The surface to be bound poses a mixed chemical problem: a helix with small alanines to cover lies among loops that expose backbone carbonyls, with acidic and basic side chains scattered around both. A binder has to fit the first while satisfying the rest. The target is the methylated-DNA-[protein]-cysteine S-methyltransferase DNA binding domain-containing protein of Acidihalobacter, and the binder is a nanobody. All structures and binding effects here are predictions, not measurements.

Target sequence: MTSRLIGALPMPWATLGVHAESDRLTGLDWLTAESDVTPEGGPLTTTERVLLERCRSQIERYLQDPAQGFDLPLTEALGTPFQRRVWAALCAIPTGEVRSYGTLAAALGSGPRAVAQACRANPWALVVPCHRVVSSNGWGGYGGATDTDSRLLRVKRAILAHEGATVQAHSSSAS

Starting nanobody: EVQLVESGGGLVQAGGSLRLSCVASGITGGRFFAAWYRQPPGNERDWVATIMSGGKVYADSVKGRFTVSRDNAKNTLYLQMNSLEPEDTATYYCWDRNHQIWGQGTLVTVSS

Modelled complex:
């Protein structure tokens, strides 16, 4: 079996593409206006339809109340051991909070650059909350974008605003 | 409604061990995805460990000494803490990712 786009879920700041293999999510990504939102590979299976509806329901709940968490089946086979450590640590960051790359790196016994690269490699936007990691003096990157006016950084800012998070220039997490 | 209750904290000598429990009530259906945090006196909460369907991940400061586990039938998360040091003194909290709720905390004091 191979991973494929099974659906697209509109949100206020962007459309979320849903990628799956069987009953597991292989990816969530912010589609562009030029993205083909038609599911690849023909009609959805029953398993895929159930998974997509589960995603839709939880996204709708999150839009109404960002303190509502996600309970979605992510594929376990993706990423290096280090990437998976970073992604698991991201999942422990509560809604409304942020961490600096440096603070997360210290907790993992690593450096901020290595953590930033693992965050960039995150296959599951929103659900694995790499948007909650910021630089000590600003927003940091998101999805490989570092320009504050880029589309993906605007999405990051919108998500953090929805979550009620405050971005601080001298993150106290350095202590 | 989901509630988390930690227990098992107390006073222990350096080098000793404790086992913390976090019992979740009100869970229907879903998997219990959780983390342990700790708050040293006068400090912010620090992440300690995460348990997910794909495995267990630890903060570098506790790796090799602490082990997280869970019993899904009892909706209980455990933190086994070995080789305790005075720096491990903190109030320990469990946090449920799926419902984004915190427990009330259990105090661990490690004397030198």
């Amino acid at each position: 079996m191979t991973s494929r786009l099974i659906g697209a879920l509109p949100m206020p700041w962007a459309t979320l593409g849903v990628h799956a293999e069987s009953d597991r999510l292989t990816g969530l990504d912010w589609l562009t206006a030029e993205s083909d939102v038609t599911p690849e590979g023909g009609p959805l299976t029953t398993t895929e339809r159930v998974l997509l509806e589960r995603c839709r329901s939880q996204i709708e709940r999150y839009l109404q109340d960002p303190a509502q968490g996600f309970d979605l089946p992510l594929t376990e086979a993706l990423g290096t051991p280090f990437q998976r450590r970073v992604w698991a640590a991201l999942c422990a960051i509560p809604t409304g909070e942020v961490r600096s790359y440096g603070t997360l790196a210290a907790a993992l016994g690593s450096g901020p650059r290595a953590v930033a690269q693992a965050c960039r490699a995150n296959p599951w936007a929103l659900v694995v909350p790499c948007h909650r990691v910021v630089s000590s003096n600003g927003w940091g990157g998101y999805g490989g974008a570092t320009d504050t006016d880029s589309r993906l950084l605007r999405v990051k800012r919108a998500i953090l605003a929805h979550e009620g998070a405050t971005v601080q220039a001298h993150s106290s997490s350095a202590s | 409604e989901v509630q988390l209750v930690e227990s098992g904290g107390g006073l222990v000598q350096a080098g000793g061990s404790l086992r913390l429990s976090c019992v979740a009530s009100g869970i229907t259906g879903g998997r219990f995805f959780a983390a342990w945090y700790r708050q040293p006196p006068g400090n912010e909460r620090d992440w300690v460990a995460t348990i997910m369907s794909g495995g267990k991940v630890y903060a570098d400061s506790v790796k090799g000494r602490f082990t997280v586990s869970r019993d899904n039938a009892k909706n209980t998360l455990y933190l086994q803490m070995n080789s305790l040091e005075p720096e491990d003194t903190a109030t320990y909290y469990c946090w449920d990712r799926n419902h984004q709720i915190w427990g009330q905390g259990t105090l661990v004091t490690v004397s030198s």

Numbering runs sequentially along each chain, not by an antibody scheme. Each mutant is compared with the parent, the best design so far. At the outset, the nanobody's framework and CDR2 lie against the target helix around Ala88 and Ala92, while CDR3 reaches the neighboring loops.

The mutant p.Gly54Ala/p.Arg97His underperforms badly in silico and yields no reliable pose. In the parent, CDR2's Gly54 only grazes target Glu76, but CDR3's Arg97 hydrogen-bonds to the backbone of target Phe70 and Val127 and rests against Cys91. Histidine is probably too short to bridge those groups, though the accompanying mutation may contribute.

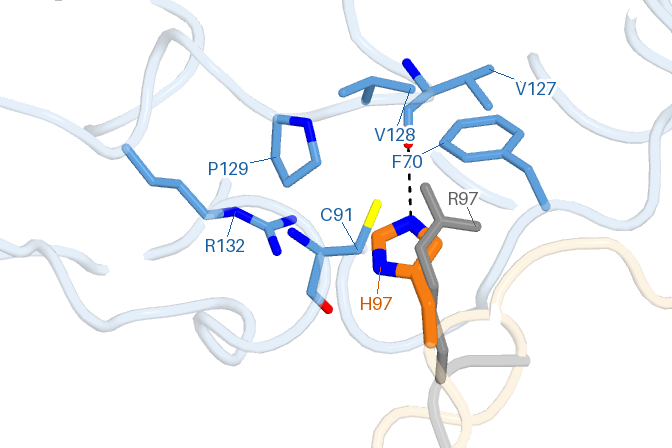
p.Arg97His near target Phe70, Cys91 and Val127, with the old side chain gray, the new one orange and target residues blue. Each close-up shows one of several predicted models, with close polar atoms joined by dashes; the description keeps to bonds found in a majority of the models.

With p.Val57His/p.Arg97Leu, computed binding falls steeply, and the pose is again uncertain. CDR2's Val57 lies against target Arg85 and Ala88 in the parent, where histidine would add bulk and polarity. Leucine at 97 has no side-chain donors for the target backbone. Either change could be responsible.

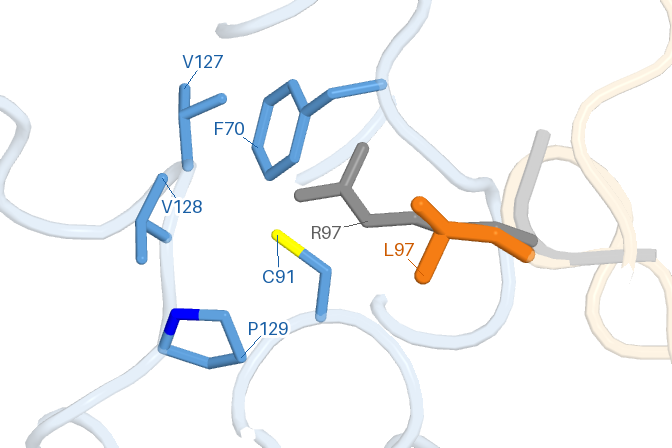
p.Arg97Leu, overlaid on the parent's pose, near target Phe70, Cys91 and Val127.

The CDR3 mutant p.Asn98Lys is a better predicted binder and becomes the parent. Like asparagine, lysine makes a backbone hydrogen bond with target Gly69 and leans on Asp71, but it adds a salt bridge to that aspartate. Nearby, binder Trp95 gains contact with target Cys91, while Gln100 loses its packing against Thr95. This mutation stands alone, so it earns the credit, most plausibly through the new charge pair.

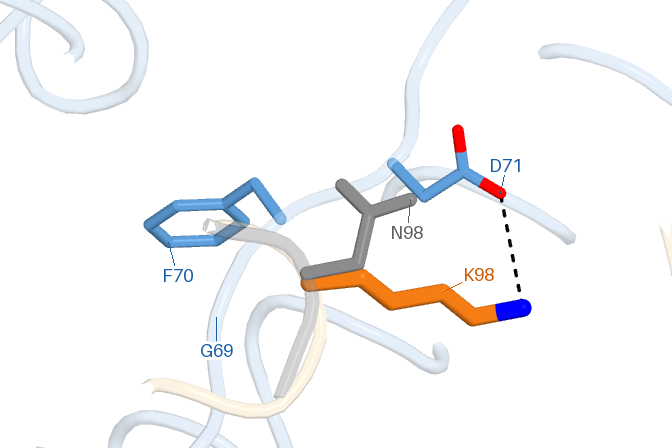
p.Asn98Lys beside target Gly69, Phe70 and Asp71.

Computed binding goes up with p.Ala34Val/p.Gly55Thr, and both mutations are carried forward. Position 34 in CDR1 makes no lasting target contact before or after, and CDR2's new Thr55 only brushes target Arg84. Binder Met52 gains contact with target Cys91 as Trp95 loses it, and hydrogen bonds from Ser53 to target Glu76 and Tyr58 to target Arg85 disappear. These contacts do not explain the gain.

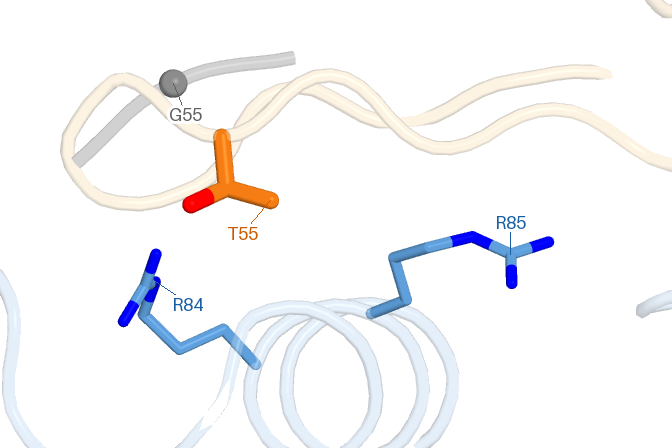
p.Gly55Thr beside target Arg84 and Arg85.

p.Arg31Met/p.Lys98Arg makes a much poorer predicted binder. CDR1 position 31 loses its faint touch on target Asp71. Arg98 keeps lysine's contacts, salt bridge included, but brings its charge close to target Arg61. Repulsion there, or the loss of Arg31, may outweigh the restored hydrogen bond from binder Tyr58 to target Arg85.

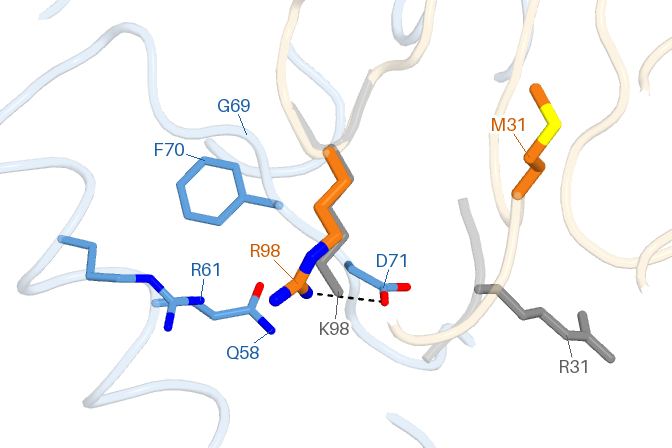
p.Arg31Met/p.Lys98Arg with target Arg61, Gly69 and Asp71.

The pair p.Arg31Asn/p.Trp95Val underperforms by a wide margin in silico, with no dependable pose. The parent's Arg31 is peripheral, whereas CDR3's Trp95 covers target Ala92 and Pro94. Valine would probably leave much of that nonpolar patch bare, although the two effects cannot be separated.

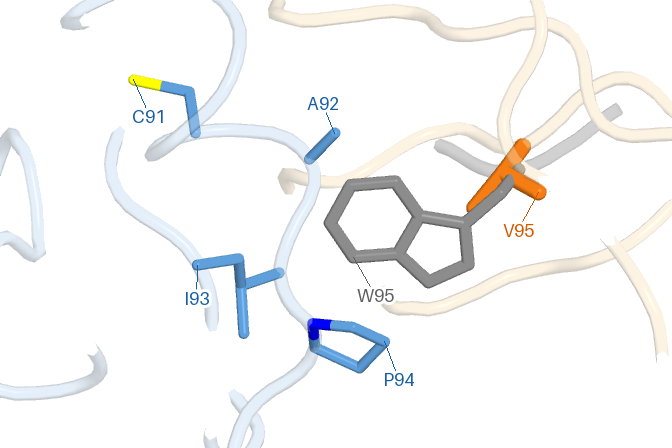
p.Trp95Val near target Cys91, Ala92 and Pro94.

For p.Thr50Glu/p.Lys98Arg, computed binding drops sharply and the complex cannot be placed with confidence. CDR2's Thr50 sits just off target Ala88 and Ala92, which offer a glutamate no countercharge. Burying an acid there is a plausible cost, on top of any from replacing Lys98 beside target Asp71.

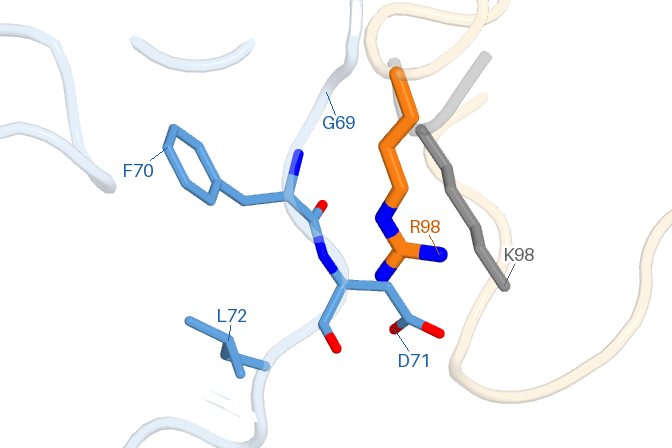
p.Lys98Arg, overlaid on the parent's pose, beside target Gly69 and Asp71.

Exchanging the two CDR3 bases, p.Arg97Lys/p.Lys98Arg, gives a far poorer predicted binder. The parent's Arg97 now hydrogen-bonds to the backbone of target Phe70, Cys91 and Val127; lysine still lies against Cys91 but keeps only the bond to Phe70. Arg98 reproduces the contacts of Lys98. This suggests that position 97 needs arginine's broad fan of donors as well as its charge, though Arg98 may share the blame.

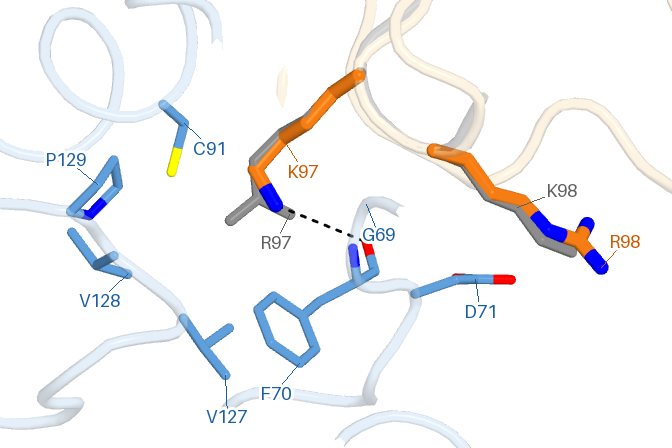
p.Arg97Lys/p.Lys98Arg with target Phe70, Asp71, Cys91 and Val127.

In silico, p.Tyr58Trp/p.Arg97Tyr underperforms severely and has no trustworthy pose. CDR2's Tyr58 only skims target Arg85, Ala107 and Leu108 in the parent. At 97, a rigid ring with a single hydroxyl is unlikely to replace arginine's network of backbone bonds.

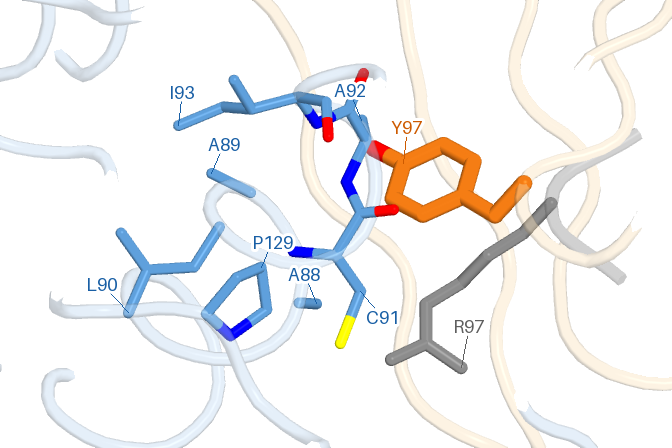
p.Arg97Tyr, overlaid on the parent's pose, near target Cys91, Ala92 and Pro129.

The CDR2 mutant p.Ser53Gly/p.Gly54Ser outperforms the parent in silico and replaces it. Position 53 grazes target Glu76 either way, but position 54 goes from no stable contact to a hydrogen bond with it. Moving the hydroxyl along by one residue seems to aim it better at the carboxylate, and glycine may help the loop turn. Binder Arg97 meanwhile loses its bond to the backbone of target Cys91.

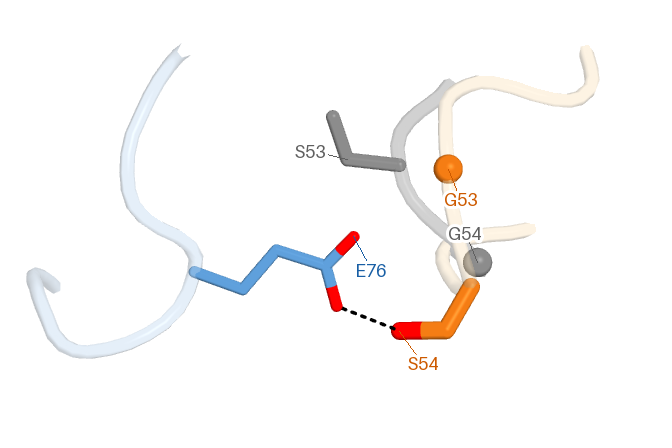
p.Ser53Gly/p.Gly54Ser beside target Glu76.

Computed binding goes far down with p.Ser54Gly/p.Val57His. Removing the serine removes the hydrogen bond to target Glu76. His57 still meets target Ala88 but loses valine's contact with Arg85, and framework Trp47 comes away from target Ala107. The missing bond and a poorly fitting ring could both matter.

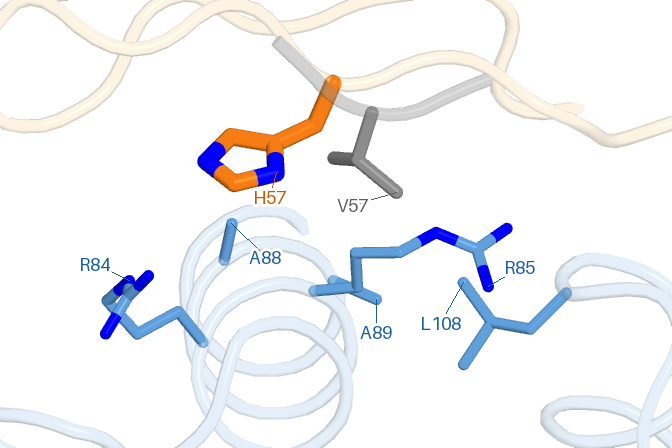
p.Val57His near target Arg85, Ala88 and Leu108.

p.Phe33Tyr/p.Thr55Ile/p.Lys56Arg is a poorer predicted binder. In CDR1, Tyr33 trades phenylalanine's packing on target Cys91 for a hydrogen bond to the Leu72 backbone. In CDR2, Thr55 has by now settled against target Arg84 and Arg85, whereas isoleucine only brushes Arg84 and Ala88; position 56 loses its slight contact with Arg85. The lost packing apparently outweighs the new bond, even with binder Arg97 regaining its bond to target Cys91.

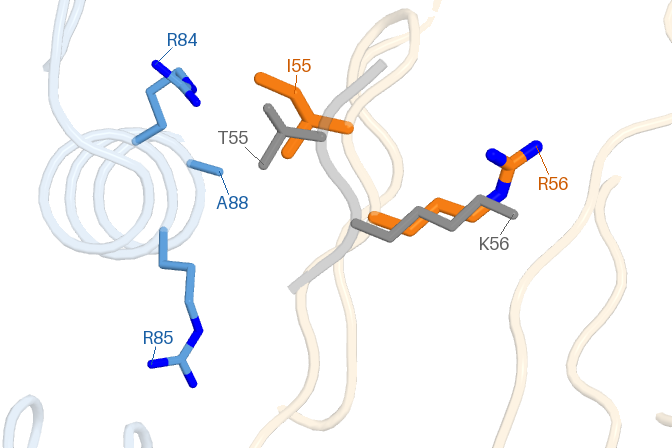
p.Thr55Ile/p.Lys56Arg near target Arg84, Arg85 and Ala88.

With p.Arg31Asn/p.Arg97Phe, computed binding plummets and no clear pose emerges. In this parent, Arg31 makes a backbone hydrogen bond to target Asp71 but sits near target Arg24 and Arg54. Asparagine should relieve that repulsion, so suspicion falls mainly on Phe97, whose ring cannot supply arginine's hydrogen bond to target Val127.

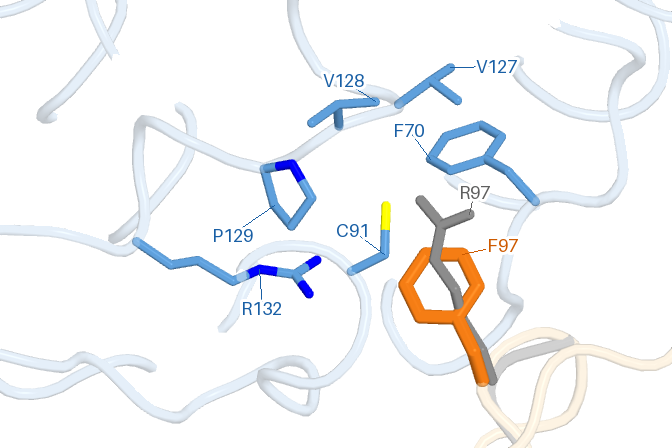
p.Arg97Phe, overlaid on the parent's pose, near target Phe70, Cys91 and Val127.

The triple mutant p.Gly30Pro/p.Phe33Val/p.Val57Ala outperforms in silico and becomes the parent. CDR1's Pro30 grazes target Asp71 as glycine did, Val33 keeps the contact with Cys91, and Ala57 holds Arg85 while releasing Ala88. The larger change is next door: binder Phe32 gains a backbone hydrogen bond to target Asp71 and settles on Pro73 and Leu74, while binder Arg31 leaves target Arg24. Binder Trp47 and Met52 lose contact with target Ala107 and Cys91, respectively. A stiffer CDR1 with a smaller residue at 33 may seat better, but no single mutation can be credited.

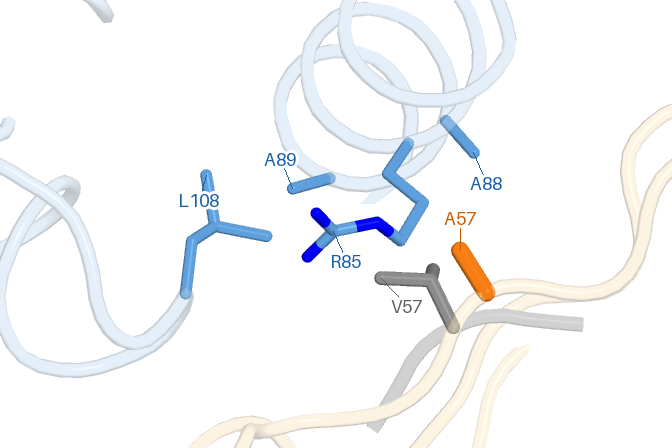
p.Val57Ala near target Arg85, Ala88 and Leu108.

p.Pro30Thr leaves computed binding essentially unchanged, so the parent stays. Threonine hydrogen-bonds to target Arg54 and Asp71, where proline hardly reached Asp71. Such bonds at an exposed edge may merely replace bonds to water.

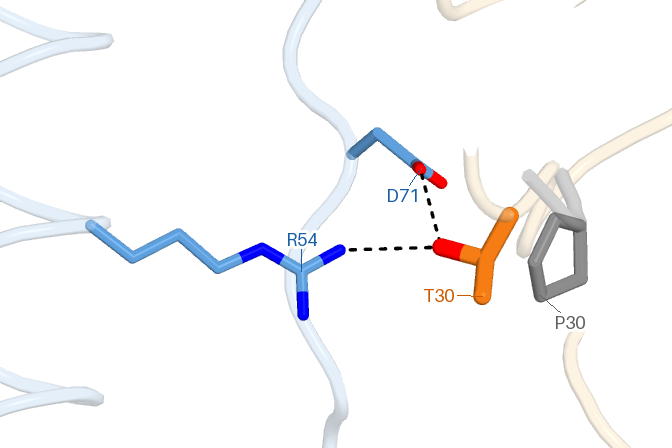
p.Pro30Thr beside target Arg54 and Asp71.

p.Thr55His/p.Lys98Leu/p.Gln100Tyr is a much poorer predicted binder, without a credible pose. The parent's Thr55 rests on target Arg84, Lys98 pairs with Asp71, and CDR3's Gln100 hydrogen-bonds to Ala67 and Thr95. Leucine cannot form the salt bridge, and tyrosine is unlikely to reproduce glutamine's bonds, so several losses probably add up.

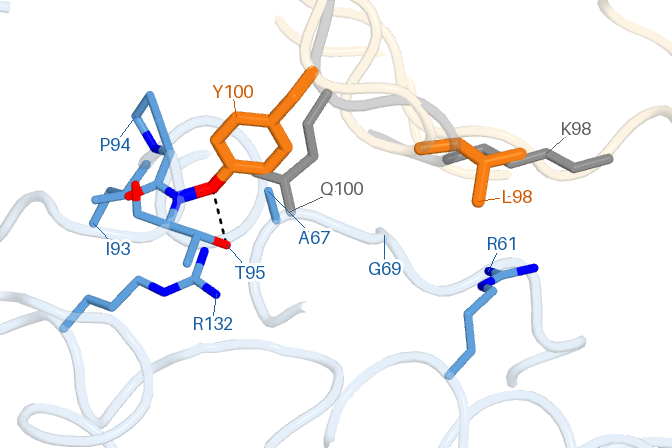
p.Lys98Leu/p.Gln100Tyr near target Ala67, Gly69 and Thr95.

The best design overall is p.Gly30Pro/p.Phe33Val/p.Ala34Val/p.Ser53Gly/p.Gly54Ser/p.Gly55Thr/p.Val57Ala/p.Asn98Lys. It is a far better predicted binder than the starting nanobody, with a confidently modelled interface.

Final sequence: EVQLVESGGGLVQAGGSLRLSCVASGITGPRFVVAWYRQPPGNERDWVATIMGSTKAYADSVKGRFTVSRDNAKNTLYLQMNSLEPEDTATYYCWDRKHQIWGQGTLVTVSS

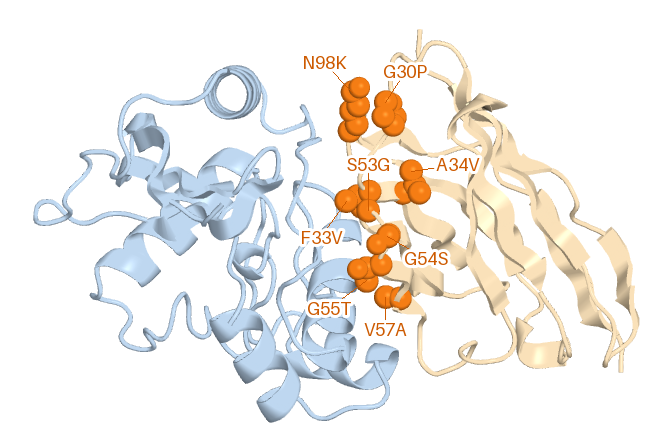
The final complex, with the target pale blue, the binder pale orange and side chains that differ from the start as orange spheres.

For this target, the predictions favor a polar CDR3 anchor: arginine at 97 for the backbone of target Phe70 and Val127, lysine at 98 for Asp71, and glutamine at 100 for Ala67 and Thr95. Around the helix they favor nonpolar cover, with binder Trp95 on target Ala92 and Pro94, Val33 on Cys91, Met52 on Trp87 and Ala88, and Trp47 on Ala89 and Leu108. Binder Tyr37 and Asp60 add hydrogen bonds, though neither is varied here. At the rim, the preferred arrangement puts binder Phe32 on target Pro73 and Leu74, a serine at 54 toward Glu76, and compact residues at 55 and 57 against Arg84 and Arg85.

The predictions argue against replacing Arg97, even with lysine, and against arginine or leucine at 98, a small residue at 95, an acid at 50 or histidine at 57, although each of these appears only alongside other mutations. They also caution that extra hydrogen bonds at the edge need not raise computed binding.